# Reshaping a minibinder against a RelE/ParE family toxin

The target was a bacterial RelE/ParE family toxin from a type II toxin-antitoxin system.

Target sequence: MSRAYEVEFELSAMKALRRIRRADQQRILRAAHALGDDPRPDGCKKLTGAEGYRVRVGNYRIVYLVEDAVRIVTVTRIGHRREVYDR

Starting minibinder: MESEPERFLRRFRELAERRGAREVFRRLAEEFARSTGTTSLAEQALRVADSGSEEEREYIVDFMFLYAENRGAHGRLEAVLEALR

This is the structural model for those sequences.
Amino acid sequence: MSRAYEVEFELSAMKALRRIRRADQQRILRAAHALGDDPRPDGCKKLTGAEGYRVRVGNYRIVYLVEDAVRIVTVTRIGHRREVYDR
Amino acid sequence: MESEPERFLRRFRELAERRGAREVFRRLAEEFARSTGTTSLAEQALRVADSGSEEEREYIVDFMFLYAENRGAHGRLEAVLEALR
């Protein structure tokens, strides 16, 4: 069955994954892949003051954009939840 | 101890030196698309094959392996490297 959305990653997100423990990499990738089936899952939050959404995966957050018209999810950032990104 | 992703990247580097990094990377990206069904990701990877730095290609090689592994398809990427030996 075709997925509802295609999932892409920006290079910065790919680079961030290299610094993350292997077990956490797999949990993050599983969650990111699942955004293709449901881009606004329970627990996602819309970013404040910026375009996009975030979801938590353990100690990490996946920051992503959703383009409903073309059905693409773009993972733009992956980071530790204790890092301060925006206000 | 060398992990599977580290071994994959090492094998990529060895082949890239002998065969040319752009050709090896292109073959990996094509199989990645076929094995995972990720048209957008594969197109992104192929764009970097043409214009990206060596460092950017390695970020993507690591990513392709990890994503394929997550989808149960990493053996097909390994087979590409084996065929190019």
């Amino acid at each position: 069955m075709s997925r509802a959305y295609e999932v892409e990653f920006e290079l910065s997100a790919m680079k961030a994954l290299r610094r993350i423990r292997r077990a956490d990499q797999q949990r993050i990738l599983r969650a990111a892949h699942a955004l293709g089936d449901d881009p606004r899952p329970d627990g996602c939050k819309k970013l404040t003051g910026a375009e996009g959404y975030r979801v938590r995966v353990g100690n990490y957050r996946i920051v992503y954009l959703v383009e409903d018209a073309v059905r693409i999810v773009t993972v733009t950032r992956i980071g530790h939840r204790r890092e301060v990104y925006d206000r | 101890m060398e992990s599977e992703p580290e071994r994959f990247l090492r094998r990529f580097r060895e082949l890239a030196e002998r065969r040319g990094a752009r050709e090896v990377f292109r073959r990996l990206a094509e199989e990645f698309a076929r094995s995972t069904g990720t048209t957008s990701l594969a197109e992104q990877a192929l764009r970097v094959a043409d214009s990206g730095s060596e460092e950017e290609r390695e970020y993507i090689v690591d990513f392709m392996f990890l994503y394929a592994e997550n989808r149960g398809a990493h053996g097909r990427l390994e087979a590409v490297l084996e065929a190019l030996r």

However plausible they look, the structures and binding effects described here were computed, not measured.

## Step 1: p.Leu41Ile, p.Phe63Gln, p.Leu66Pro

In the starting binder, Leu41 touched target Glu8 and Phe9, Phe63 nestled among target Phe9, Met14, Leu17 and Leu29, and Leu66 met target Gln25. Following these changes, the complex showed severely impaired predicted binding. No reliable pose emerged, perhaps because glutamine suited the greasy patch poorly and proline disturbed the helix. The starting design remained the incumbent.

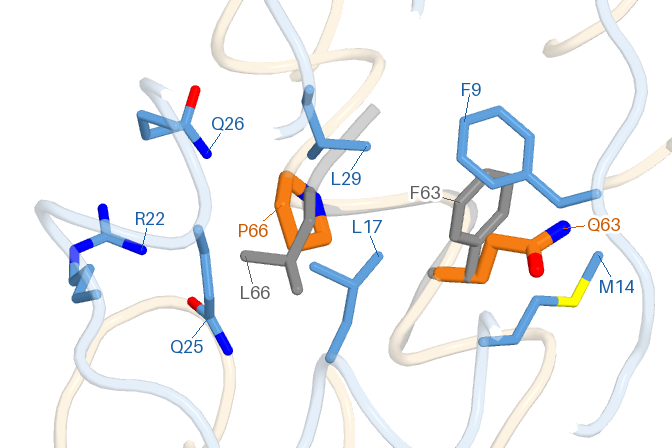
Changes p.Phe63Gln and p.Leu66Pro are overlaid on the earlier pose near target Phe9 and Gln25, with old side chains gray, new ones orange and target residues blue. The close-ups each come from a single predicted structure, whose polar contacts are dashed; the text counts only contacts that most of the models share.

## Step 2: p.Ser40Arg, p.Tyr59Gln, p.Asp62Asn

Binder Ser40 contacted target Glu6 and Glu8, Tyr59 lay against target Lys15 and Arg18, and Asp62 paired with that arginine. With these changes made, binding was predicted to be better, and the variant became the incumbent. Arg40 formed a salt bridge with target Glu8 and reached Ile72, possibly offsetting the bridge lost at position 62. Binder Gln59 and Asn62 still touched target Arg18.

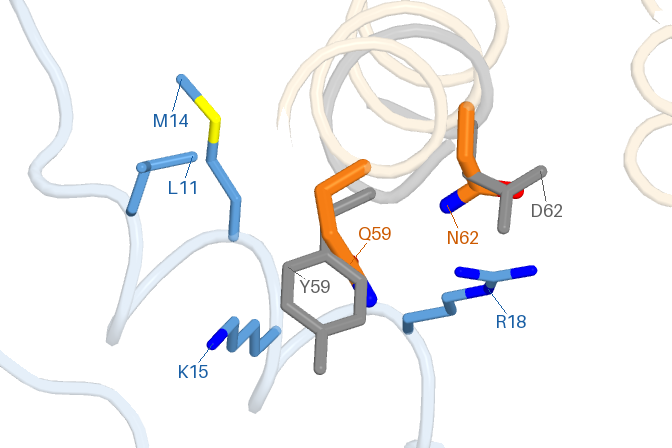
Changes p.Tyr59Gln and p.Asp62Asn appear beside target Lys15 and Arg18.

## Step 3: p.Arg13Lys, p.Leu41Phe, p.Glu69Asp, p.Arg71Glu

Binder Arg13 sat near target Arg18, Leu41 against target Glu8 and Phe9, Glu69 by target Arg22 and Gln26, and Arg71 against target His33. Basically, the changes pushed predicted binding far downward. Phe41 met target Met14 instead, and hydrogen bonds to the target backbone disappeared elsewhere, suggesting a shifted fit.

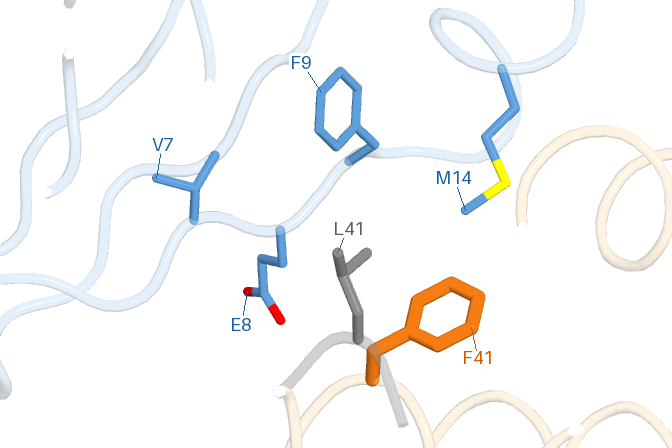
Change p.Leu41Phe appears with target Glu8, Phe9 and Met14.

## Step 4: p.Phe63Ile, p.Leu66Glu, p.Asn70Gln

Binder Phe63 covered the hydrophobic patch, Leu66 touched target Leu17 and Gln25, and Asn70 hydrogen-bonded to target Gln26. Carrying these changes, the binder formed a much weaker modelled interaction than the incumbent. Its placement was uncertain; removing the ring and putting a charge beside target Leu17 may both have hurt.

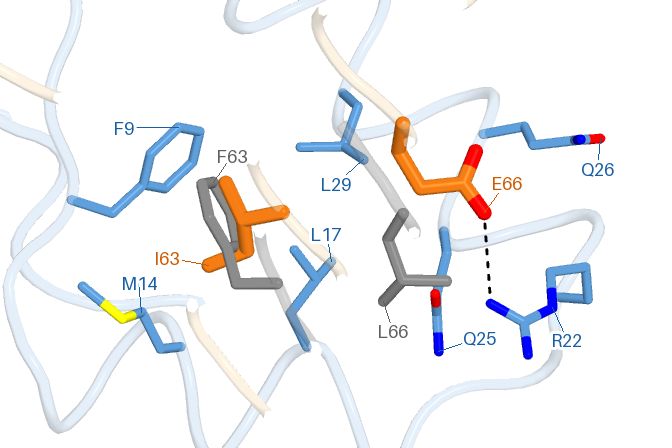
Changes p.Phe63Ile and p.Leu66Glu appear with target Phe9, Leu17 and Gln25.

## Step 5: p.Gln44Arg, p.Glu56Gln, p.Ile60Pro

Binder Gln44 hydrogen-bonded to target Phe9's backbone, while Glu56 and Ile60 rested on target Leu11. The result: predicted binding went down sharply. Arg44 gained a salt bridge with target Glu8, but Gln56 lost steady contact. Proline, lacking a backbone hydrogen-bond donor, probably distorted the main binding helix.

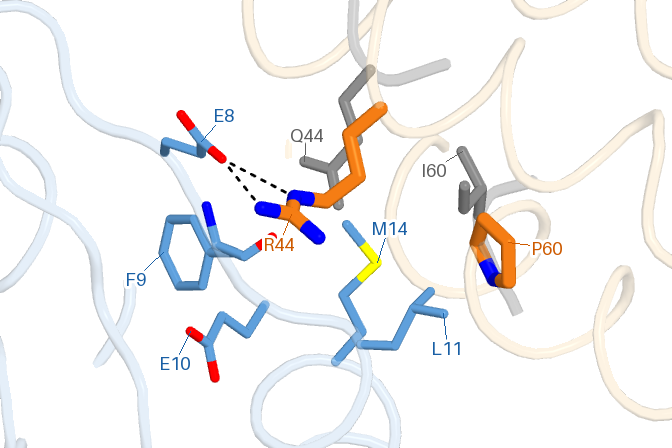
Changes p.Gln44Arg and p.Ile60Pro appear with target Glu8, Phe9 and Leu11.

## Step 6: p.Thr39Val, p.Glu69Gln, p.Asn70Glu

Binder Thr39 grazed target Glu6, Glu69 formed a salt bridge with target Arg22, and Asn70 bonded to target Gln26. Following the changes, predicted binding was impaired. Gln69 kept a hydrogen bond to that arginine and Glu70 paired with target Arg30, apparently too little to replace their bonds to Gln26.

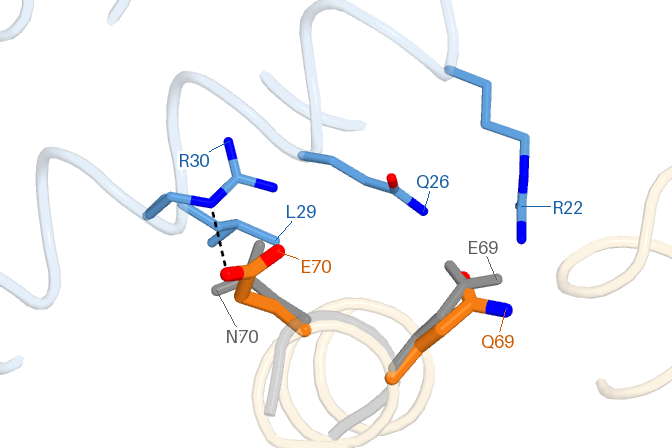
Changes p.Asn70Glu and p.Glu69Gln appear with target Arg22, Gln26 and Arg30.

## Step 7: p.Gln44Leu, p.Phe63Trp, p.Asn70Leu

Binder Gln44 and Asn70 bonded to the target backbone on either side of the patch under Phe63. With all three replaced, binding was expected to be far poorer. The binder found no convincing position. Tryptophan may have been too bulky, and leucine side chains cannot hydrogen-bond.

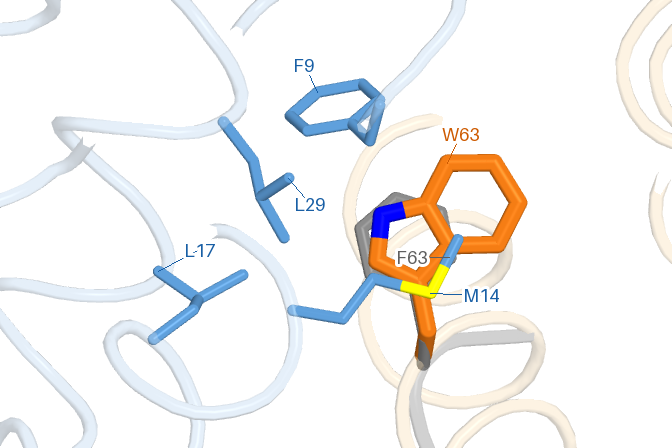
Change p.Phe63Trp is overlaid on the earlier pose near target Phe9 and Met14.

## Step 8: p.Arg40Met, p.Leu41Trp, p.Leu66His, p.Asn70Thr

Binder Arg40 and Leu41 contacted target Glu8, while Leu66 and Asn70 lay along target Gln25 and Gln26. These changes drove predicted binding steeply downward. No dependable arrangement emerged; a lost charge pair and crowding by tryptophan were plausible causes.

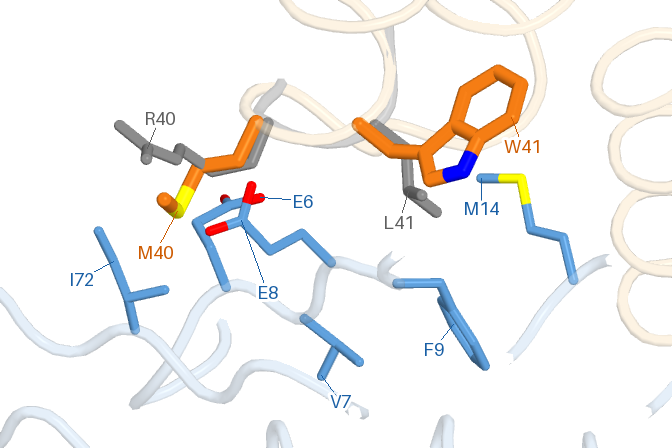
Changes p.Leu41Trp and p.Arg40Met are overlaid on the earlier pose near target Glu8 and Phe9.

## Step 9: p.Ser3Leu, p.Tyr67Phe, p.Glu69Gln, p.Asn70Asp

Binder Ser3 brushed target Arg22, which paired with Glu69, while Tyr67 and Asn70 hydrogen-bonded to target His33 and Gln26, respectively. Carrying the changes, the binder was predicted to hold far more weakly than the incumbent. Asp70 paired with target Arg30, but Phe67 only skimmed the surface, hinting that tyrosine's hydroxyl had helped seat the ring.

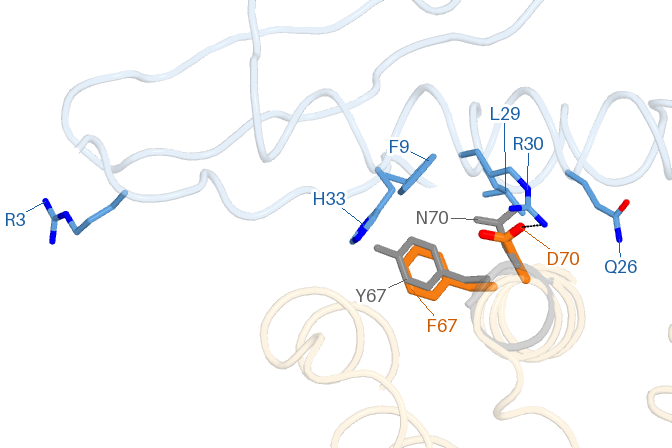
Changes p.Asn70Asp and p.Tyr67Phe appear with target Phe9, Arg30 and His33.

## Step 10: p.Glu4Lys, p.Asn62Leu, p.Asn70Lys

Binder Glu4 grazed target Arg22, Asn62 touched target Arg18, and Asn70 held target Gln26. The verdict: computed binding fell a long way. The pose was unresolved, but the added lysines may have been repelled by this arginine-rich face.

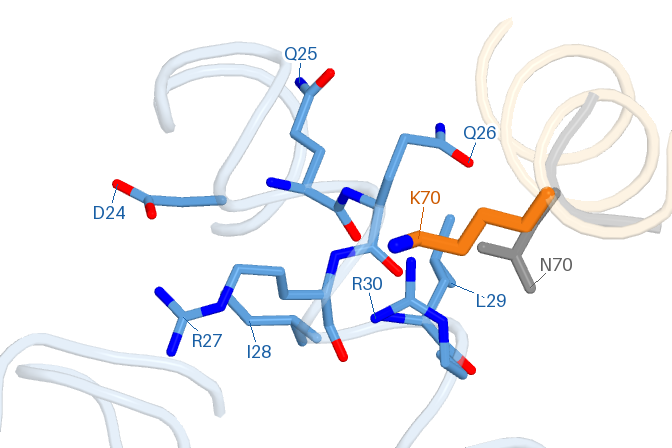
Change p.Asn70Lys is overlaid on the earlier pose near target Gln26, Arg27 and Arg30.

## Step 11: p.Glu56Asp, p.Asn62Leu, p.Glu69Arg, p.Arg71Glu

Binder Glu56, Asn62, Glu69 and Arg71 contacted target Leu11, Arg18, Arg22 and His33, respectively. Following their replacement, the complex showed greatly impaired modelled binding. Those neighbours stayed the same, but Arg69 now set a positive charge beside target Arg22, probably turning attraction into repulsion.

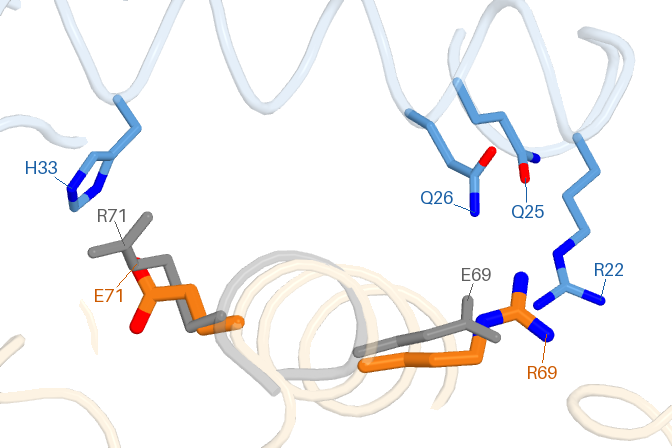
Changes p.Glu69Arg and p.Arg71Glu appear with target Arg22 and His33.

## Step 12: p.Leu9His, p.Asn62Gln, p.Phe63Leu, p.Tyr67Arg

Binder Leu9 and Asn62 sat by target Arg18, and the rings of Phe63 and Tyr67 pressed on target Phe9. With these changes made, binding was expected to be much poorer. No trustworthy pose remained, possibly because both rings had left the hydrophobic patch.

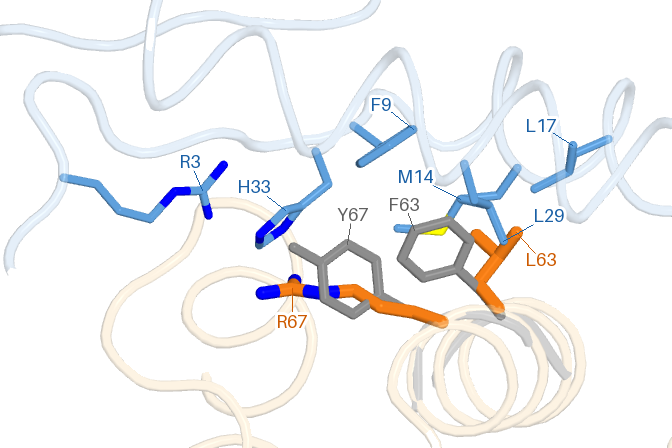
Changes p.Tyr67Arg and p.Phe63Leu are overlaid on the earlier pose near target Phe9 and His33.

## Step 13: p.Leu41Met, p.Phe63Met, p.Leu66Phe, p.Tyr67Val

Binder Leu41, Phe63 and Tyr67 gathered around target Phe9, while Leu66 touched target Leu17 and Gln25. Together, the changes sent predicted binding far downward, leaving no settled pose. Every replacement was hydrophobic, so shape seemed to matter beyond mere greasiness.

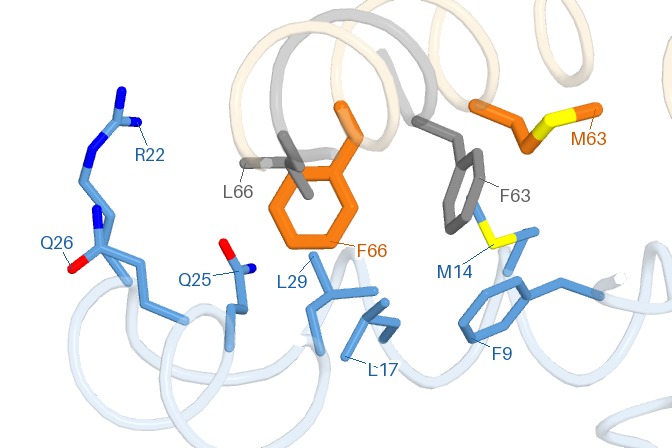
Changes p.Leu66Phe and p.Phe63Met appear with target Phe9, Leu17 and Gln25.

## Step 14: p.Glu6Asp, p.Leu41Asn, p.Leu66Val, p.Asn70Val

Binder Glu6 had no steady partner, Leu41 touched target Glu8 and Phe9, Leu66 met target Leu17 and Gln25, and Asn70 bonded to target Gln26. Carrying these changes, the binder formed a stronger predicted interaction than the step 2 incumbent and replaced it.

Asp6 formed salt bridges with target Arg18 and Arg22, and Asn41 hydrogen-bonded to the backbone of target Val7 and Phe9. Val66 additionally reached target Gln26 and Leu29, while Val70 lay against target Leu29, Arg30 and His33. An amide suits an exposed strand edge, and compact valines may have let the helices nest, though no single change could be credited.

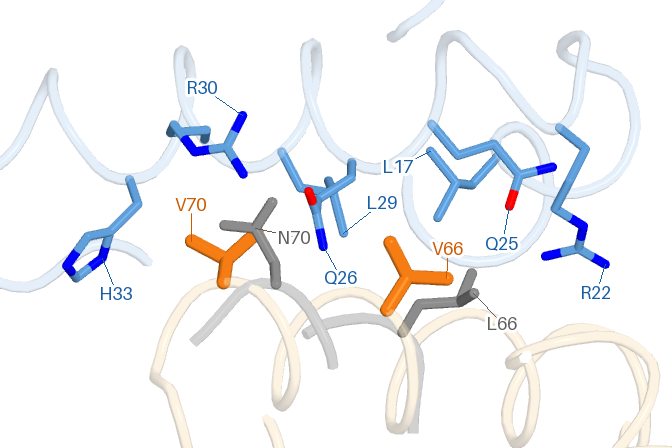
Changes p.Leu66Val and p.Asn70Val appear with target Gln26, Leu29 and His33.

## Step 15: p.Pro5Arg, p.Asn41Val, p.Glu56Asp

Binder Pro5 rested on target Arg22, Asn41 gripped the target strand, and Glu56 now paired with target Lys15. The outcome: predicted binding went down. Asp56 kept its salt bridge, so likelier causes were Arg5's positive charge beside target Arg22 and Val41's inability to reproduce the amide's hydrogen bonds.

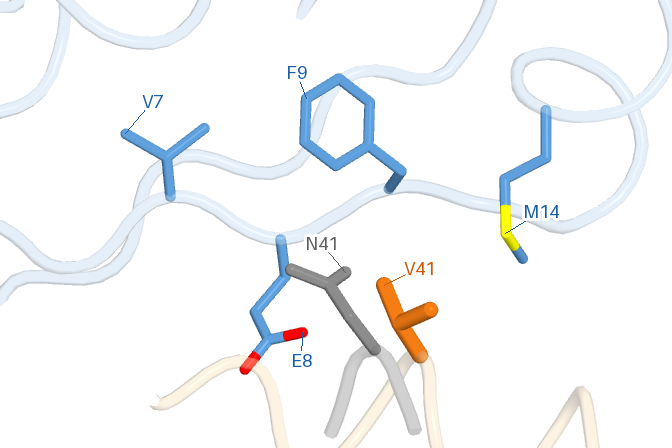
Change p.Asn41Val appears with target Val7, Glu8 and Phe9.

## Step 16: p.Glu56Thr, p.Ile60Val, p.Asn62Leu, p.Val66Asn

Binder Glu56 paired with target Lys15, Ile60 touched target Leu11 and Met14, Asn62 bonded to target Arg22 and Gln25, and Val66 reached target Leu17 and Leu29. Following the changes, modelled binding was impaired. Thr56 traded the salt bridge for a hydrogen bond, Val60 lost target Leu11, Leu62 lost steady contact, and Asn66 held only target Gln25. Several small losses probably added up.

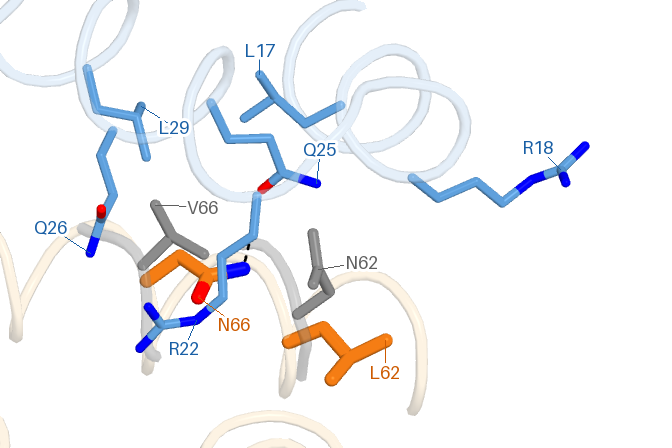
Changes p.Val66Asn and p.Asn62Leu appear with target Arg18, Arg22 and Gln25.

## Step 17: p.Leu9Phe, p.Arg40Tyr, p.Glu56Asn, p.Phe63Leu

Binder Leu9 brushed target Arg18 and Arg22, Arg40 and Glu56 paired with target Glu8 and Lys15, and Phe63 occupied the hydrophobic patch. With these replaced, binding was predicted to be far poorer. No clear docking emerged, plausibly because two salt bridges and the central ring went at once.

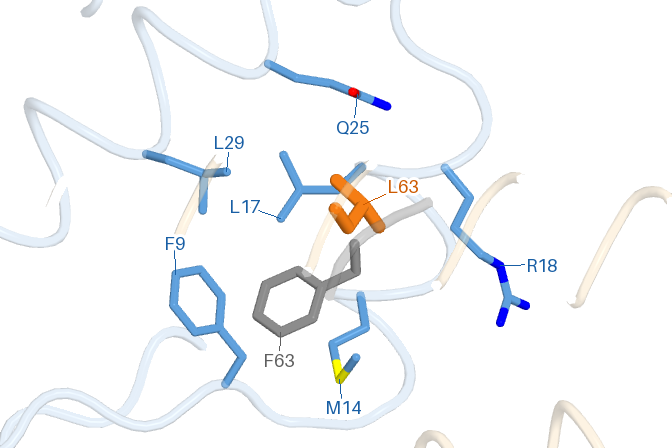
Change p.Phe63Leu appears with target Phe9, Met14 and Leu29.

## Step 18: p.Ser3Gln, p.Asn41Val, p.Ile60Glu

Binder Ser3 touched target Arg22, Asn41 bonded to the target strand, and Ile60 covered target Leu11 and Met14. Basically, this set pushed computed binding sharply downward. Gln3 lost steady contact, Val41 lost the strand bonds, and Glu60 paired with target Arg18 instead, seemingly a poor trade for hydrophobic packing.

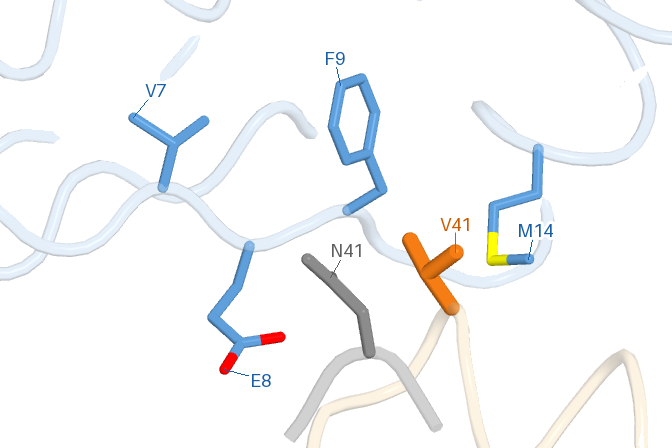
Change p.Asn41Val appears with target Val7, Phe9 and Met14.

## Step 19: p.Asn41Arg, p.Ala45Ile, p.Tyr67Arg, p.Glu69Asp

Binder Asn41 held the target strand, Ala45 had no steady partner, Tyr67 contacted target Phe9, Leu29 and His33, and Glu69 grazed target Gln26. Carrying these changes, the binder formed a much weaker predicted interaction than the incumbent. It could not be placed reliably; long, charged arginines probably replaced neither the amide nor the ring well.

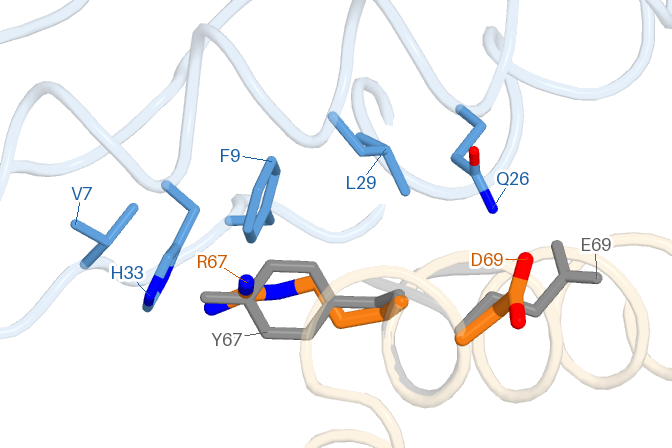
Changes p.Tyr67Arg and p.Glu69Asp are overlaid on the earlier pose near target Phe9, Gln26 and His33.

## The resulting design

The step 14 variant was best overall and was predicted to bind better than the start, with a confidently modelled interface. It carried p.Ser40Arg, p.Tyr59Gln and p.Asp62Asn from step 2, plus p.Glu6Asp, p.Leu41Asn, p.Leu66Val and p.Asn70Val.

Final sequence: MESEPDRFLRRFRELAERRGAREVFRRLAEEFARSTGTTRNAEQALRVADSGSEEEREQIVNFMFVYAEVRGAHGRLEAVLEALR

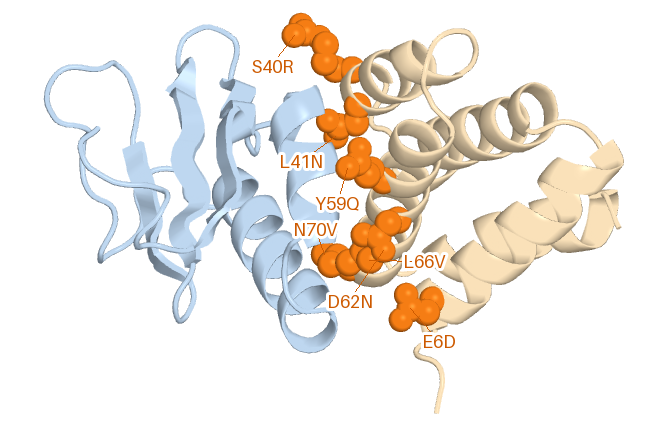
The whole complex shows the target in pale blue and the binder in pale orange, with side chains that differ from the start as orange spheres.

## What this target wants from a binder

Because changes always came in groups, preferences at single positions are inferences. The predictions favored a hydrophobic centre, with binder Ile60, Phe63 and Tyr67 covering target Phe9, Leu11, Met14 and Leu29, and the tyrosine bonding to target His33. Beside these, they favored compact valines at binder positions 66 and 70.

Around the rim, they favored matched polar groups: binder Asn41 on the target's strand backbone, Arg40 by target Glu8, Glu56 by target Lys15, and Asp6 and Asn62 by target Arg18 and Arg22.

They disfavored sets that replaced either central ring, put proline in the main binding helix, enlarged binder positions 41 or 66, charged positions 60 or 66, or added positive charge near target Arg22 and Arg30.